# Minibinder design against a Vibrio RNase H1/viroplasmin domain-containing protein

The target was an RNase H1/viroplasmin domain-containing protein from Vibrio, or possibly one domain of it.

Target sequence: MAKKKYYAVYWGRRTGVFDSWEQVKELVLKYDDAKYKGFPTQQEAVDAFRENYAKVQAETKAKRNEKFSAMRAKRKNK

Starting binder: ETLEEYAKEIVEKIIETLKAKGKNISPEIVQEALDQATDTAEAIAESNKGGDGEAAREELKQLIKILIDSIEDEQDD

This is the structural model for those sequences.
Amino acid sequence: MAKKKYYAVYWGRRTGVFDSWEQVKELVLKYDDAKYKGFPTQQEAVDAFRENYAKVQAETKAKRNEKFSAMRAKRKNK
Amino acid sequence: ETLEEYAKEIVEKIIETLKAKGKNISPEIVQEALDQATDTAEAIAESNKGGDGEAAREELKQLIKILIDSIEDEQDD
Repeated sequence: MAKKKYYAVYWGRRTGVFDSWEQVKELVLKYDDAKYKGFPTQQEAVDAFRENYAKVQAETKAKRNEKFSAMRAKRKNK
Repeated sequence: ETLEEYAKEIVEKIIETLKAKGKNISPEIVQEALDQATDTAEAIAESNKGGDGEAAREELKQLIKILIDSIEDEQDD
């Protein structure tokens, strides 16, 4: 049995560190651009979240802004 | 076929696709993807009691794709 019991959710319906697989599943399934990983200890999950959260947030927001800007440009050129 | 065996197959297929597109996939990324995917398969099996129906496999496939995206983002230079 894998021993990962803590999860860092970098992008999802909610973000943070969680210790419930059922909760994490609800936070990431069918959610665009969701990102998460599991860890065997809480400290590892907290460290990973703190190291990666800002980067994932920025990359995801940039991706969404690019898509949104392309849609607006199409409308203005009509 | 167990959910863990299915998870390994899915990781391998996604990695093969990424390599075919010209991406450099390090052995460290592959190992992390396998580790995360097998843990996820076990978690799904435990929560579903009986553990390997079509719905469980589809959820697992979606979750593995999420995991690989997450691993790539963490190791992006």

All structures and effects on binding here came from a computer model's assessment of the interface, not from measurement.

## Helix 2 and the middle of helix 3

The first variant made the substitution N48E in binder helix 2, where the asparagine had no lasting contact with the target. It came out behind the starting design in the prediction and was dropped. E48 formed a salt bridge with target K25, but binder D35, Q36 and D39 lost interactions with target K4. The new charge pair may have drawn the helix away from that lysine.

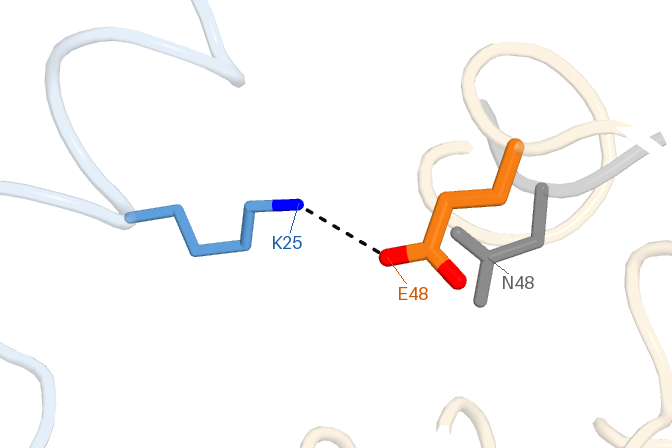
N48E beside target K25, with the old side chain gray, the new one orange and the target blue. Throughout, dashed lines are the polar contacts of just the one model drawn; the text goes by what most predictions agree on, which may be fewer bonds.

Next came A43D and I44L, both at residues lying against target W21, with L67I, where leucine touched target Y36 and K37. Predicted affinity fell, so the starting design stayed. D43 paired with target K5 and hydrogen-bonded to target Y7, and L44 still met the tryptophan. However, I67 no longer reached target K37, and contacts with target K4 again dropped away. The added polar bonds apparently could not offset those losses.

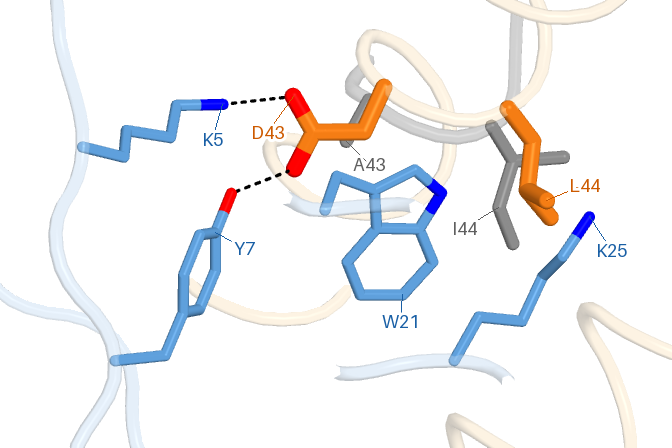
A43D and I44L with target K5, Y7, W21 and K25.

S47Y, G51K and S70T were tried together. Binder S47 had hydrogen-bonded to target E22, G51 had no regular partner, and S70 had touched target K35 while bonding to the backbone of target Y36. Predicted binding was stronger, and this became the working design. Both hydrogen bonds survived, while Y47 added packing against target E22 and T70 against target Y10, Y36 and K37. K51 stayed out of contact. Filling more space while keeping a hydroxyl plausibly helped, though no substitution was tested alone.

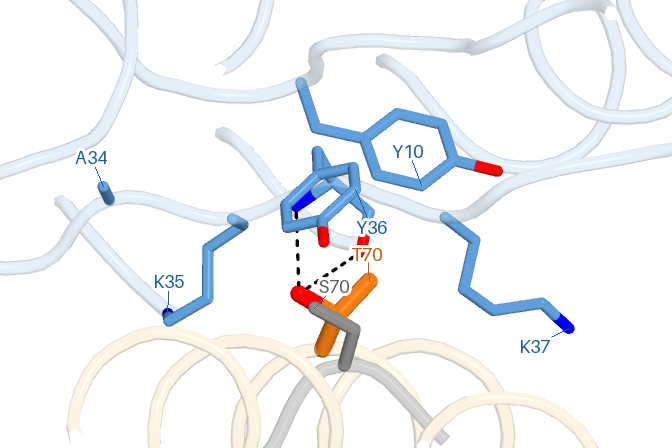
S70T among target Y10, A34, K35, Y36 and K37.

The following variant combined Y47S, Q62E and L67G, replacing the tyrosine on target E22, the glutamine on target L29 and the leucine on target Y36 and K37. By the model it was far less likely to bind, and it was discarded. S47 kept only its hydrogen bond, and E62 added one to the backbone of target K30. G67 hardly reached target Y36, and binder L63, D69 and T70 each lost some packing. Glycine leaves a gap and destabilizes helices, making it a likely contributor.

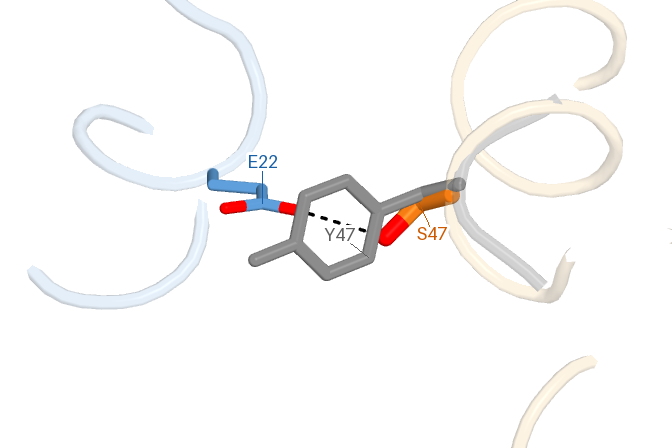
Y47S near target E22, with the old binder laid onto the new pose.

## The contacts around target K37 and K4

E32D and D35E changed the lengths of acids paired with target K37 and K4, respectively. With them came E74Y, at a glutamate that also paired with target K37 and hydrogen-bonded to target Y10, N52 and K55. Predicted affinity fell sharply, leaving the working design unchanged. D32 kept its salt bridge, but E35 lost its partner. Y74 lay against target Y10, N52, K55 and V56, while binder L67 and T70 came off target K37. The bulky ring may have disturbed its neighbors, though the loss at position 35 could also have mattered.

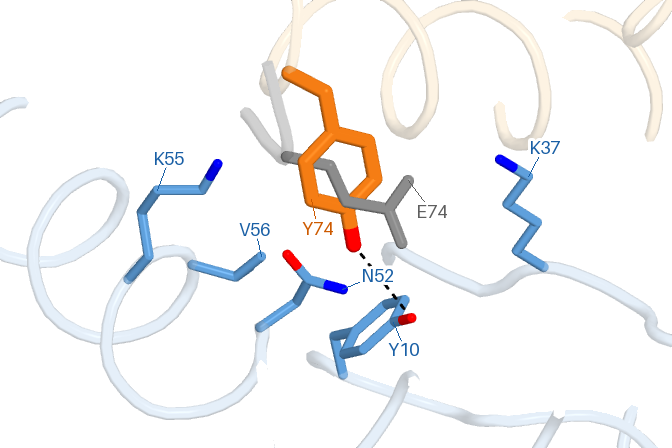
E74Y with target Y10, K37, N52, K55 and V56.

E74M replaced the same glutamate, alongside T17E and K61R at positions outside the interface. The variant came out about level in the prediction and was not kept. M74 rested on target Y10, K37, N52 and V56, and binder D76 gained a salt bridge to target K55. The charge at position 74 thus seemed dispensable when a flexible side chain filled the site.

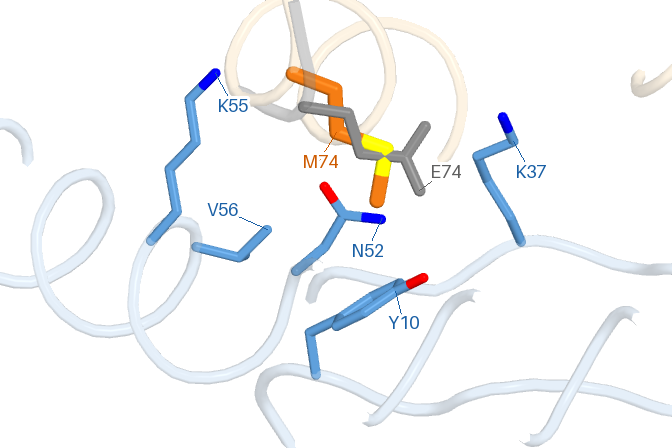
E74M with target Y10, K37, N52, K55 and V56.

Another variant carried D39E, E59Q and D76F. Binder D39 had bonded to the backbone of target K4, and binder E59 had paired with target K25 while touching target L29. D76 had sat near the like-charged target E59, its backbone bonded to target K55. Predicted binding was weaker, and the set was dropped. E39 kept its bond and also touched target K3, but Q59 lost the salt bridge and F76 the backbone bond. Those losses may have outweighed any relief of repulsion.

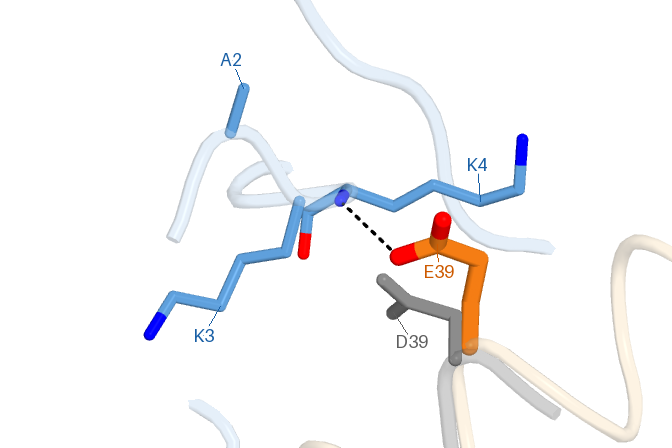
D39E beside target A2, K3 and K4.

Q36L and D39H replaced residues that hydrogen-bonded to the target backbone at G38 and K4, respectively, while D69N altered one resting on target K35. This variant finished far behind in the prediction and was set aside. The model could not place it reliably, so its contacts were unknown. One possible cause was the loss of backbone bonding, which a leucine side chain cannot provide.

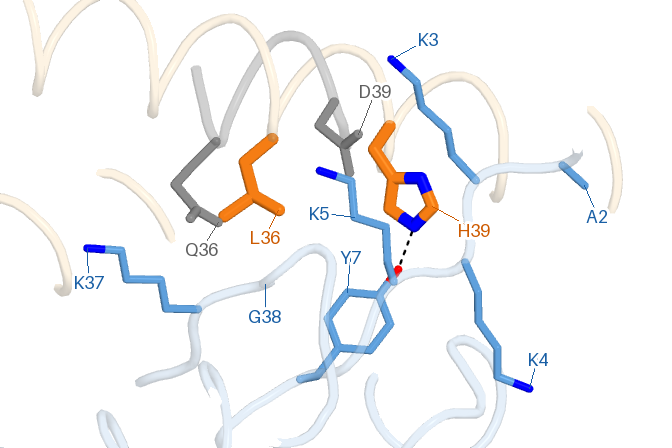
Q36L and D39H with target A2, K3, K4, K5, Y7, K37 and G38.

## The end of helix 3 and the interface rim

D73M was tested alone. The aspartate had formed salt bridges with target K35 and K63 and touched target V56, but lay close to the negative target E59. Predicted affinity rose, and M73 joined the working design. It packed against target K35, V56, E59 and K63, and its backbone bonded to target K55. A neutral, flexible chain probably suited this patch of mixed charge, avoiding repulsion while covering the valine and the hydrocarbon parts of the charged residues.

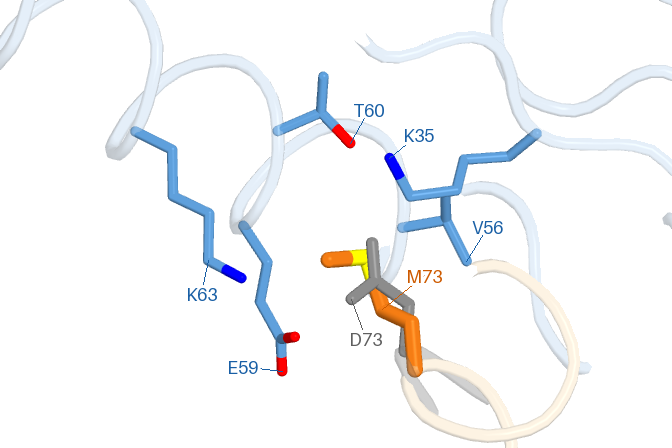
D73M among target K35, V56, E59, T60 and K63.

E32D, L67V and D76S then shortened the acid paired with target K37, trimmed the leucine on target Y36 and K37, and removed the remaining charge near target E59. Together they were expected to hurt binding and were not carried forward. D32 and V67 kept their partners, and S76 hydrogen-bonded to target E59. Elsewhere, binder D35, M73 and E74 lost interactions with target K4, K63 and Y10, respectively. Valine, shorter and less suited to helices than leucine, may have shifted the fit.

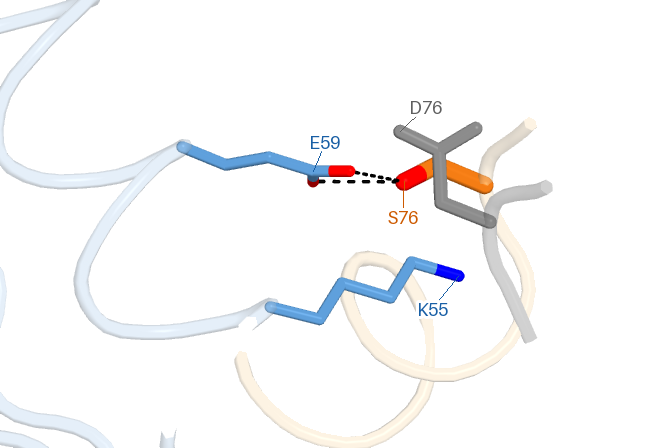
D76S beside target K55 and E59.

E32D was tried again, now with Q62E at the glutamine on target L29 and Q75N at one that only grazed target K55. Predicted binding was essentially unchanged, and the working design stood. The new residues kept these contacts, and E62 again bonded to the backbone of target K30. E32D and Q62E therefore looked tolerable, pointing to their companions as the cause of the earlier declines.

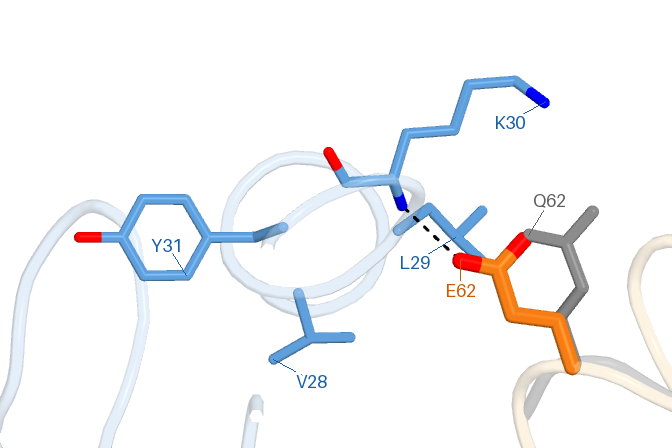
Q62E with target V28, L29, K30 and Y31.

The single substitution T38E put an acid at a helix 2 position with no consistent target contact. It was expected neither to help nor to hurt and was left out. E38 merely brushed target M1, probably too lightly to matter.

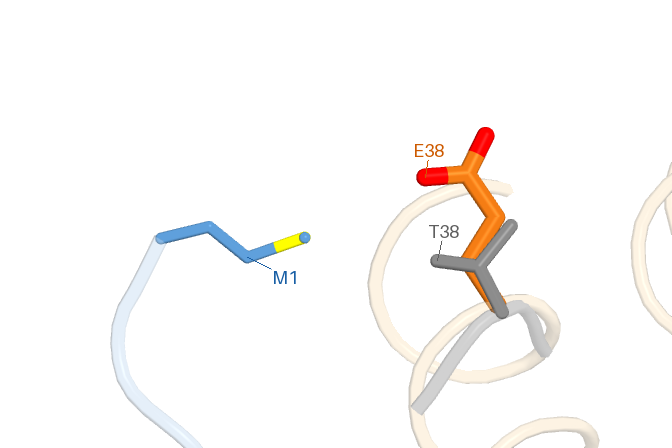
T38E near target M1.

## The face of helix 3 and the tail

E46Y, I66E and L67V came as a set. Binder E46 had paired with target K3, I66 had nestled among target V28, A34, K35 and Y36, and L67 had met target Y36 and K37. Predicted binding was much weaker, and the variant was rejected. No dependable bound arrangement emerged. Burying a charge in the largely nonpolar site of I66 was a plausible cause, although the other substitutions could have contributed.

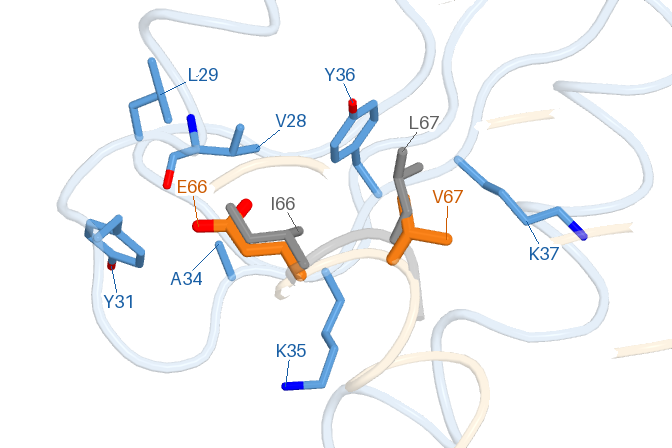
I66E and L67V, laid onto the earlier design's pose, with target V28, L29, Y31, A34, K35, Y36 and K37.

E59V alone replaced the binder glutamate that paired with target K25 and leaned on target L29. Predicted affinity fell steeply, so the glutamate stayed. The model found no convincing placement for this variant. Valine offers neither the charge nor the reach of glutamate, and together with the E59Q variant, this suggested that the salt bridge helped anchor helix 3.

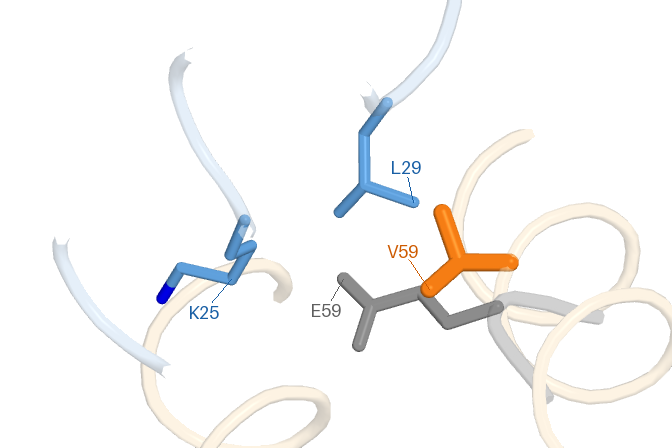
Binder E59V with target K25 and L29.

E1S, Q75N and D76S altered the ends of the binder. E1 had been out of contact, Q75 had grazed target K55, and D76 had bonded to that lysine through its backbone while lying near target E59. The variant came out ahead in the prediction and became the working design. S1 and N75 gained no contacts, whereas S76 kept the backbone bond and hydrogen-bonded to target E59. Turning repulsion into a bond was the likeliest explanation, though it was not isolated. If so, L67V may have masked that benefit earlier.

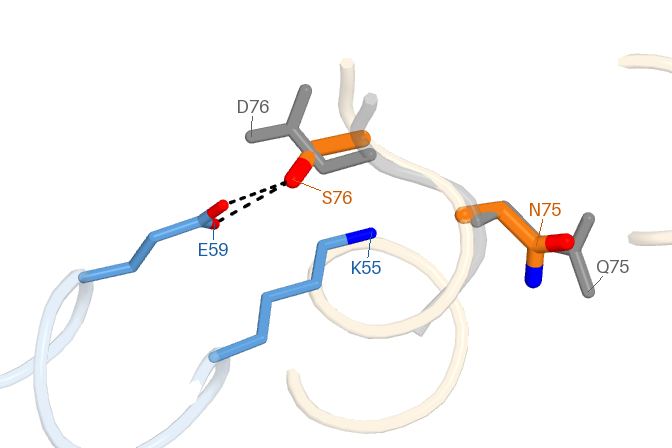
D76S and Q75N beside target K55 and E59.

E59D, L67Q and M73K ran along helix 3. Binder E59 had engaged target K25 and L29, L67 had covered target Y36 and K37, and M73 had touched target K35, V56 and E59. The model rated this variant less likely to bind, and it was not adopted. D59 retained the salt bridge, and Q67 hydrogen-bonded to target Y36 but left target K37. K73 packed only against target K35 and approached the positive target K63. Reduced packing and new repulsion probably shared the blame.

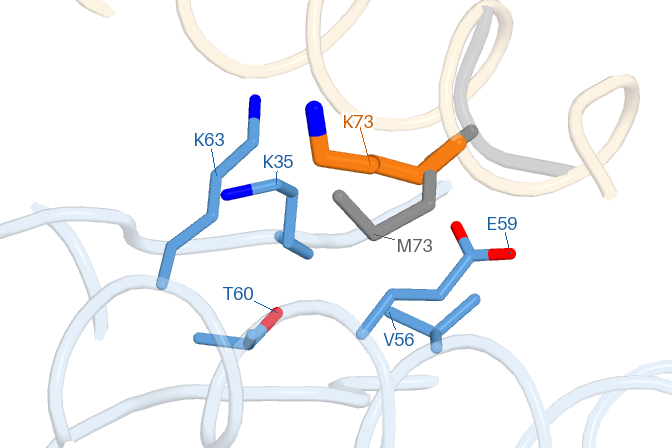
M73K among target K35, V56, E59, T60 and K63.

## The whole interface

The best design carried E1S, S47Y, G51K, S70T, D73M, Q75N and D76S. Its predicted binding was far stronger than that of the starting design, and its interface was modelled with confidence.

Final binder: STLEEYAKEIVEKIIETLKAKGKNISPEIVQEALDQATDTAEAIAEYNKGKDGEAAREELKQLIKILIDTIEMENSD

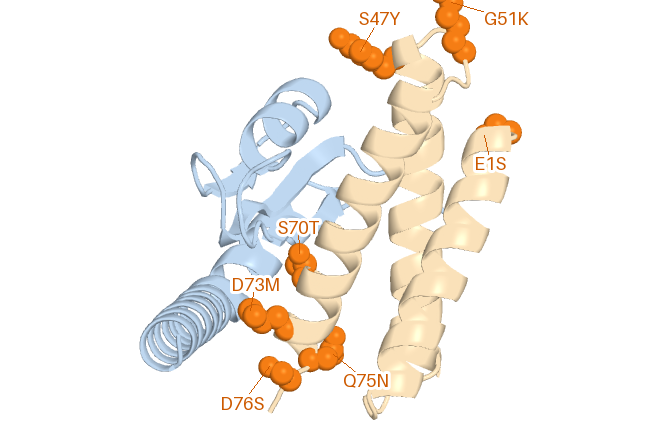
The final complex, with the target pale blue, the binder pale orange and side chains that differ from the start as orange spheres.

The predictions favored a nonpolar center, with binder L63, I66 and L67 covering target V28, L29 and the stretch from A34 to K37, and binder A43 and I44 against target W21. Every variant that replaced L67 fell behind, though each had other substitutions too. Threonine at binder position 70 and tyrosine at 47, introduced together, combined packing with hydrogen bonding.

Around that center, the model favored an acid at binder position 59 facing target K25. The best design also retained acids facing target K3 and K37, and binder Q36 and D39 bonded to the target backbone. Near target E59 the preference turned to neutral side chains, with methionine at binder position 73 and probably serine at 76, while position 74 appeared to accept glutamate or methionine.

The predictions argued against removing the acid at binder position 59 or placing a charge at 73. Less directly, they disfavored a charge at 66, a small or polar residue at 67, an aromatic ring at 74, and new salt bridges gained at the expense of contacts with target K4.